Substitutions in a nanobody against a clostridial Spo0A homolog

Our starting design is a nanobody modelled against a Stage 0 sporulation protein A homolog from Clostridia. A structure prediction, not an experiment, supplies every pose and decides every outcome here.

Target: MERCKVMVVDDQLWVRTMLLEALSSSGYLTFGVSNGKDALKMVHQEKPDIALIDMTIPGIDGFTLLAHLKKEKPDVAAIFMSGSSDMEYIDRARREGASGFLVKPFDMEELKSVLEELSTTLDLASRGEDRWEKDSGMGPMIS

Starting nanobody: QVQLQESGGGLVQAGGSLRLSCAASGNISRLFIMGWYRQAPGKEREFVAAILFDDKTKYADSVKGRFTISRDNAKNTVYLQMNSLKPEDTAVYYCASRALGYWGQGTQVTVSS

Numbering runs sequentially along each chain, not by an antibody scheme. The nanobody's CDR1 lies across the target's Gly100–Leu102 strand and the helix bearing Val114 and Leu118. CDR2 reaches the target's Ile90–Arg94 helix and the loop after it, while CDR3 rests near target Glu110 and Glu117. Each round alters the parent, the best design so far.

We begin with F32V/L52V. In CDR1, Phe32 covers target Ile79, Gly100–Leu102, Val114 and Leu118; in CDR2, Leu52 grazes target Thr121 and Leu122. Is the variant better, worse or tied? Better, by prediction, and it becomes the parent. The pose shifts: Val32 keeps the target's Gly100 and Val114, and Val52 settles against its Ser99, Leu118 and Leu122. Smaller side chains may let the loops seat differently, though neither substitution can be credited alone.

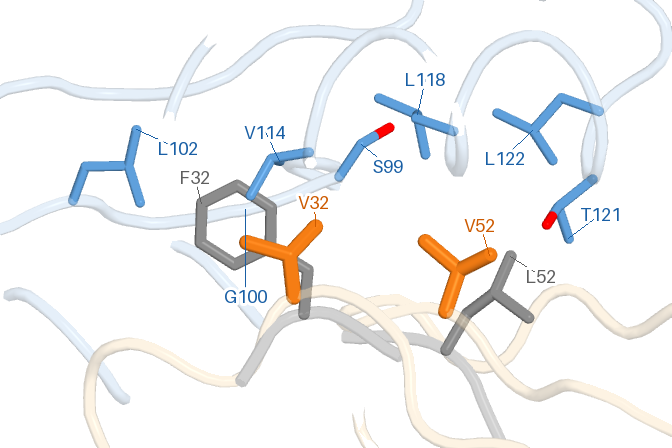
F32V/L52V near target Gly100, Val114 and Leu118, with old side chains gray, new ones orange and target residues blue. Only one of the repeated predictions is pictured each time, with dashes for its possible hydrogen bonds; a bond that most other predictions lack is treated as absent in the text.

Next is S29L, where CDR1's Ser29 brushes target Ile90, Phe101 and Val103. Is predicted binding increased, decreased or unchanged? Essentially unchanged, so the parent stays. Leu29 reaches the target's Met87 and Ile90, but this extra nonpolar contact seems to add little.

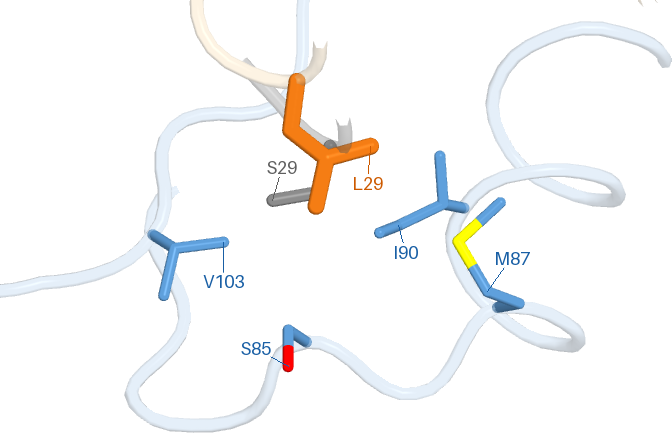
S29L near target Met87, Ile90 and Val103.

Now take F53D/K56M in CDR2. Phe53 nestles among target Ile90, Ala93, Arg94 and Ala98–Phe101, while Lys56 touches target Leu122 near the like-charged Lys70. What should we expect? Probably much diminished binding, and the parent stands. The variant cannot be placed reliably. Swapping a well-surrounded aromatic ring for a small acid is the likely trouble, although Met56 may contribute.

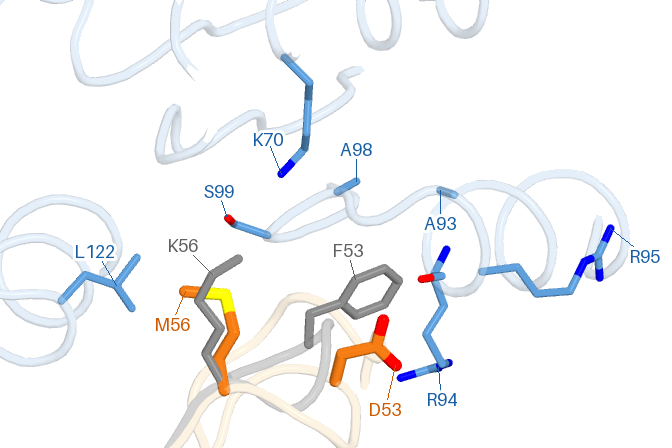
F53D/K56M laid onto the parent's pose, near target Lys70, Ala93, Arg94 and Leu122.

Consider V32S, where Val32 meets target Gly100 and Val114. True or false: this would favor binding? False; it is predicted to disfavor binding strongly, and is dropped. Ser32 only skims those residues, and the nanobody's Val52 loses target Leu118. A small hydroxyl is presumably a poor substitute for valine's nonpolar bulk.

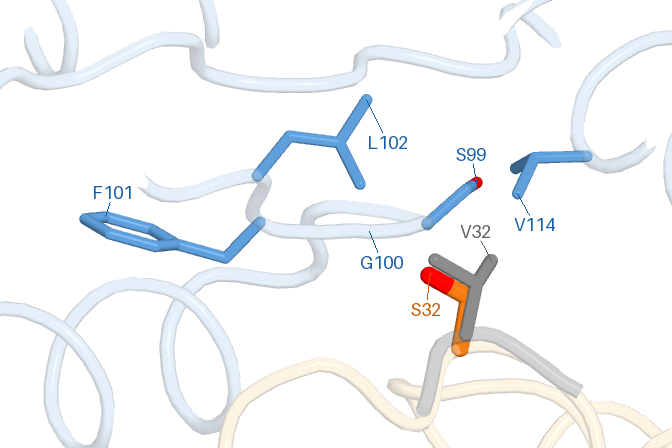
V32S near target Gly100, Phe101 and Val114.

In CDR3, L100K replaces a leucine lying against target Glu110. How should it rank against the parent? Below it in predicted binding, so leucine stays. Lys100 forms a salt bridge with that glutamate, but the nanobody's Val52 and Asn73 lose target Leu118 and Arg94, respectively. The new charge pair may not repay those losses.

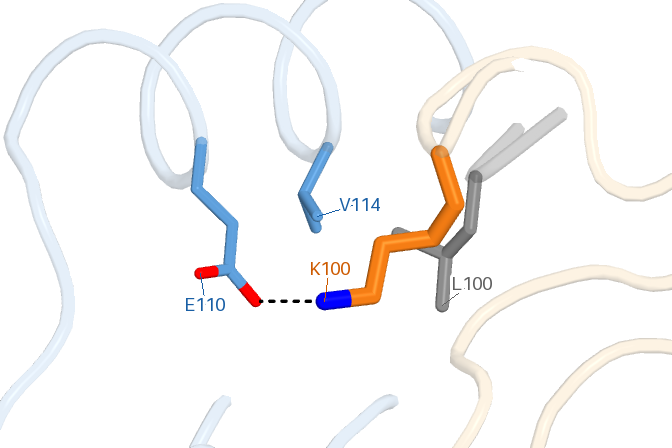
L100K near target Glu110 and Val114.

R30Y/R98N changes two arginines: CDR1's Arg30, salt-bridged to target Glu110, and CDR3's Arg98, resting on target Glu117. Better, worse or a tie? Worse in the model, and neither is kept. Tyr30 touches the target's Leu102 and Phe106 and hydrogen-bonds to its Asp107 backbone, while Asn98 hardly reaches Glu117. Removing two positive charges beside an acidic helix might cost something, but their effects cannot be separated.

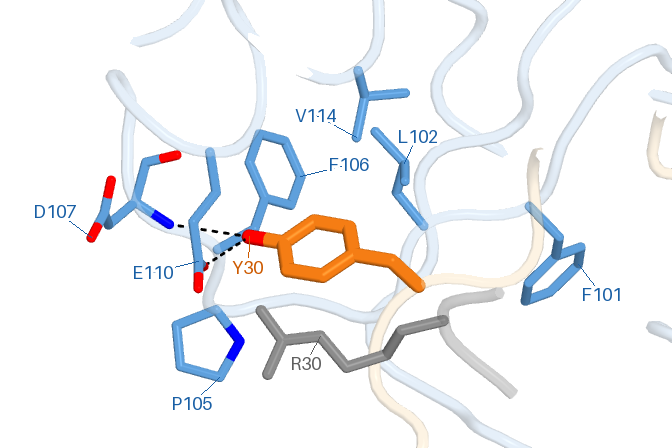
R30Y near target Leu102, Phe106, Asp107 and Glu110.

V32P/I33T alters neighbors in CDR1: Val32, against target Gly100 and Val114, and Ile33, against target Glu117 and Leu118. Does computed binding rise, fall or hold? It falls sharply, with no trustworthy pose, and the parent remains. Proline may distort the loop, and threonine offers less nonpolar surface; either could matter.

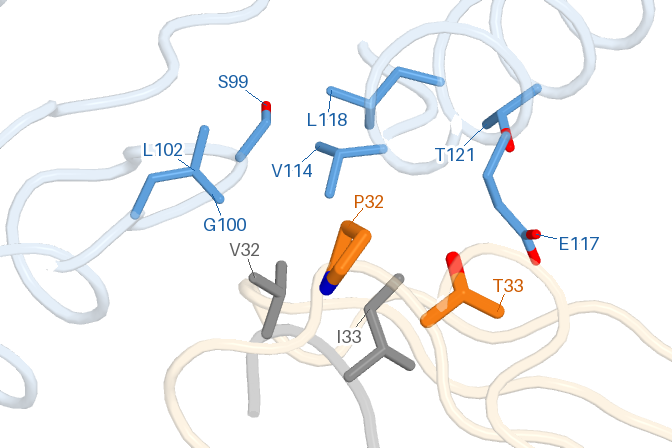
V32P/I33T near target Gly100, Val114, Glu117 and Leu118.

Back in CDR2 we have K56W/K58Y. Lys56 lies by target Lys70 and Leu122. Lys58 hydrogen-bonds to the target's Thr120 backbone, touches its Thr121 and forms a salt bridge with its Asp123. What is the expected outcome? Probably far weaker binding, so both lysines stay. No dependable pose emerges. Two bulky rings may fit badly here, and tyrosine cannot reproduce the charge pair.

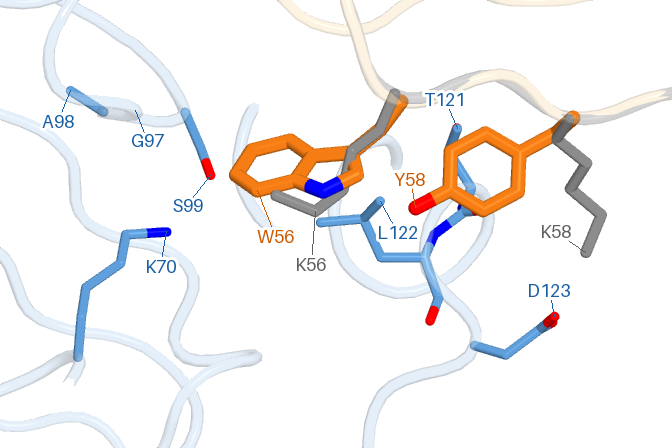
K56W/K58Y laid onto the parent's pose, near target Lys70, Leu122 and Asp123.

V32E again replaces the valine touching target Gly100 and Val114. Is it true that this would favor binding? No; the prediction is weaker binding, and valine stays. Glu32 keeps both contacts, adds the target's Leu102 and hydrogen-bonds to its Phe101 backbone. Its longer chain may fill the space better than serine, but a charge in these largely nonpolar surroundings probably carries a cost.

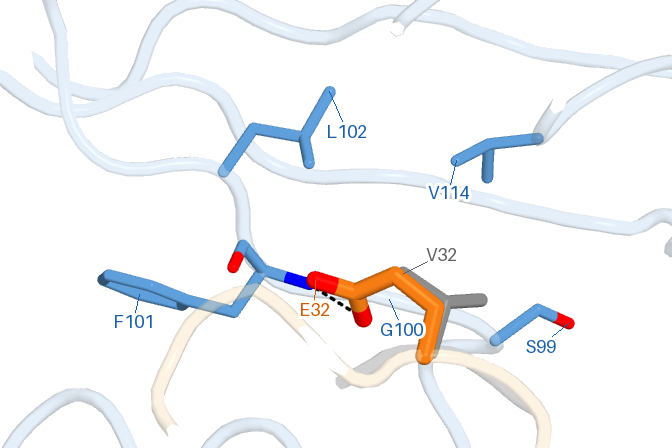
V32E near target Phe101, Leu102 and Val114.

In I33A/K58R, Ile33 starts against target Glu117 and Leu118, and Lys58 against target Thr120, Thr121 and Asp123. Above, below or level with the parent? Below, as computed, and it is set aside. The pose shifts, leaving Ala33 on the target's Thr121. Arg58 hydrogen-bonds to the target's backbone at Thr120 and Thr121 but makes no salt bridge, and several CDR3 contacts disappear. Either substitution could have unsettled the fit.

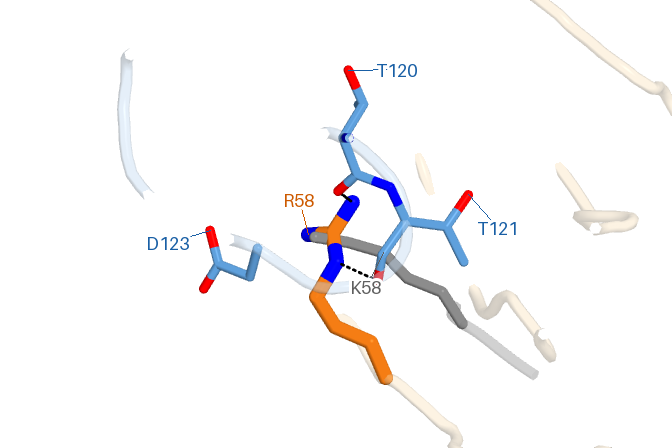
K58R near target Thr120, Thr121 and Asp123.

R30S/R98K revisits Arg30, paired with target Glu110, and Arg98, lying against target Glu117. Would you call it better, worse or tied? Better, in the prediction, and it is the new parent. Ser30 touches the target's Leu102 and hydrogen-bonds to its Val103 backbone; Lys98 makes only glancing contact with Glu117. The salt bridge is evidently dispensable. Serine may sit closer to the strand while lysine preserves a charge, but the credit belongs to the pair.

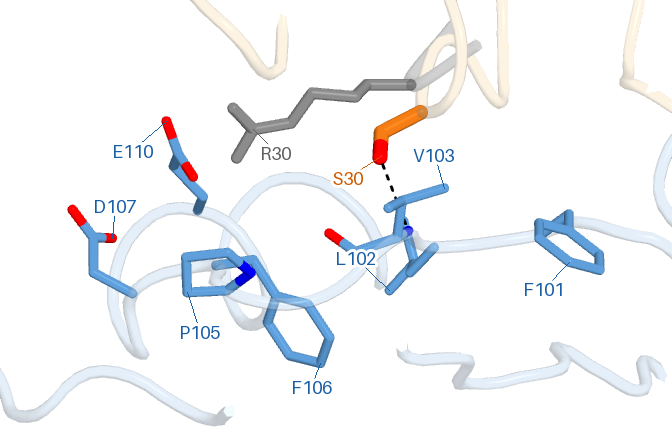
R30S near target Leu102, Val103 and Glu110.

With V52L/D54N, we change CDR2's Val52, touching target Ser99 and Leu118, and Asp54, touching target Gly97. Is modelled binding increased, decreased or unchanged? Greatly decreased, so the parent holds. Leu52 contacts the target's Leu118 and Leu122 but not Ser99, while Asn54 hydrogen-bonds to the target's Gly97 backbone and reaches its Ala98. These contacts do not explain so large a drop.

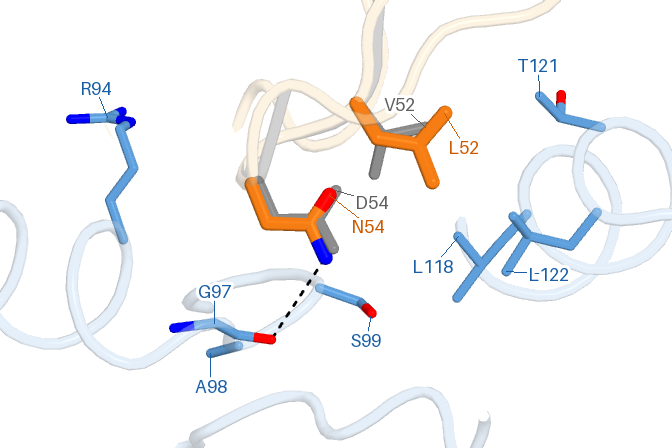
V52L/D54N near target Gly97, Ser99, Leu118 and Leu122.

Now I33T comes alone, replacing the isoleucine against target Glu117 and Leu118. What would you expect? Probably much poorer binding; it is not carried forward. Thr33 keeps Glu117 but loses Leu118, although the nanobody's Val52 gains target Thr121 and Leu122. In this parent, the lost nonpolar contact may matter.

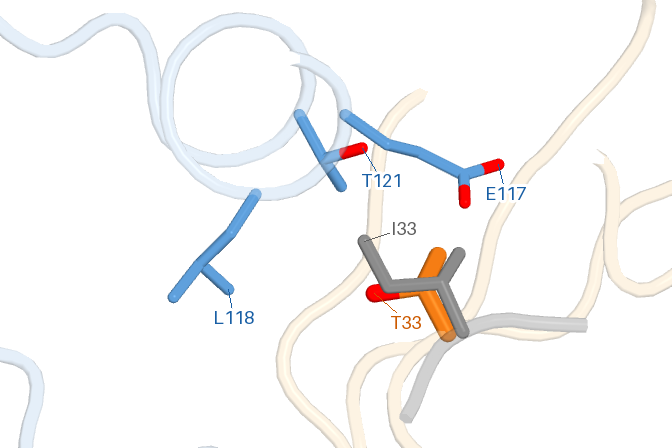
I33T near target Glu117, Leu118 and Thr121.

K56R exchanges the lysine that touches target Leu122 and sits near target Lys70. True or false: binding would be favored? True, by prediction, and this becomes the parent. Arg56 keeps both neighbors and adds hydrogen bonds to the target's Ser99 and Asp75 backbone. The nanobody's Asp54 also bonds to Ser99, and its Leu31 pairs backbone to backbone with target Phe101, though Ser30 loses its bond to target Val103. Arginine's branched, donor-rich tip plausibly links partners that lysine cannot.

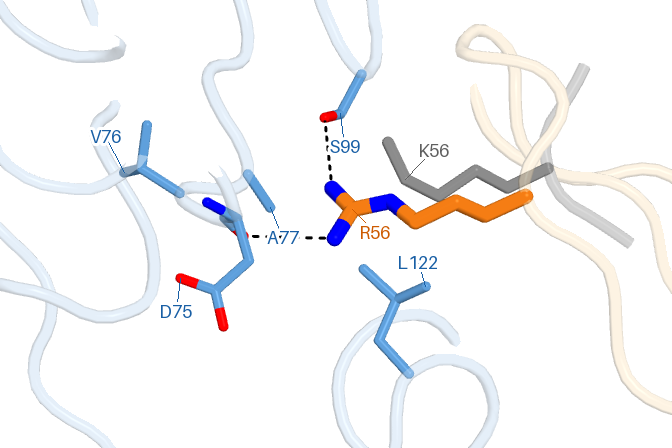
K56R near target Asp75, Ser99 and Leu122.

Take I33T on this parent, where Ile33 still meets target Glu117 and Leu118. Where does it rank? About level in predicted binding, so the parent is retained. Thr33 again loses Leu118, while the nanobody's Ser30 regains its bond to target Val103 and Leu31 reaches target Ile90. The lost contact alone therefore cannot explain the earlier drop; perhaps Arg56's hydrogen bonds make the interface more forgiving.

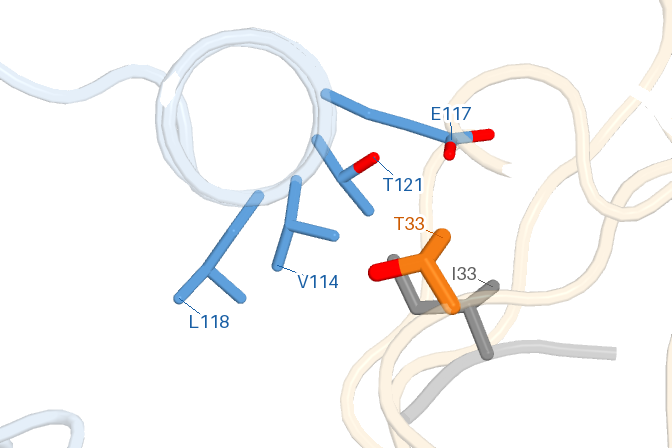
I33T near target Val114, Glu117 and Leu118.

The best design carries R30S/F32V/L52V/K56R/R98K. Its modelled interface is confident, and it is predicted to bind far better than the start.

Final nanobody: QVQLQESGGGLVQAGGSLRLSCAASGNISSLVIMGWYRQAPGKEREFVAAIVFDDRTKYADSVKGRFTISRDNAKNTVYLQMNSLKPEDTAVYYCASKALGYWGQGTQVTVSS

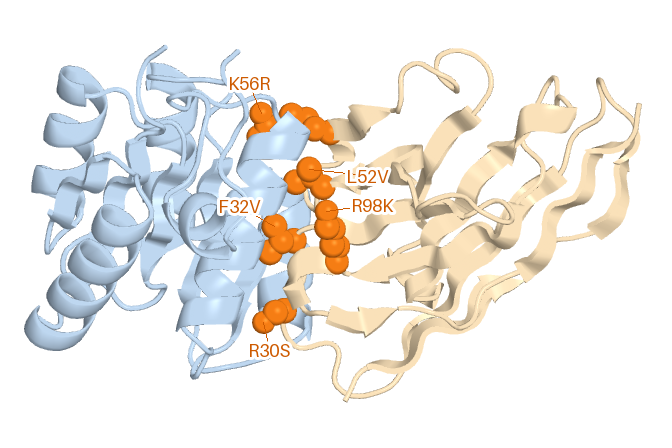
The final complex, with the target pale blue, the nanobody pale orange and side chains that differ from the start as orange spheres.

What, then, does this target want? The predictions favor compact nonpolar side chains against its Val114 and Leu118: valine at nanobody positions 32 and 52, with isoleucine the safest choice at 33. They favor keeping aromatic Phe53 among the target's Ile90, Ala93 and Arg94, although it was only changed in company. Around that core they favor well-placed polar groups: nanobody Arg56 and Asp54 meeting target Ser99, Lys58 paired with target Asp123, and Leu31's backbone against the target's strand. Ser30 and Lys98 are supported together.

The predictions discourage serine or glutamate at nanobody position 32, lysine at 100, and paired aromatics at 56 and 58. They also caution against trusting an added salt bridge or hydrogen bond by itself, or assuming that a substitution costs the same in every parent.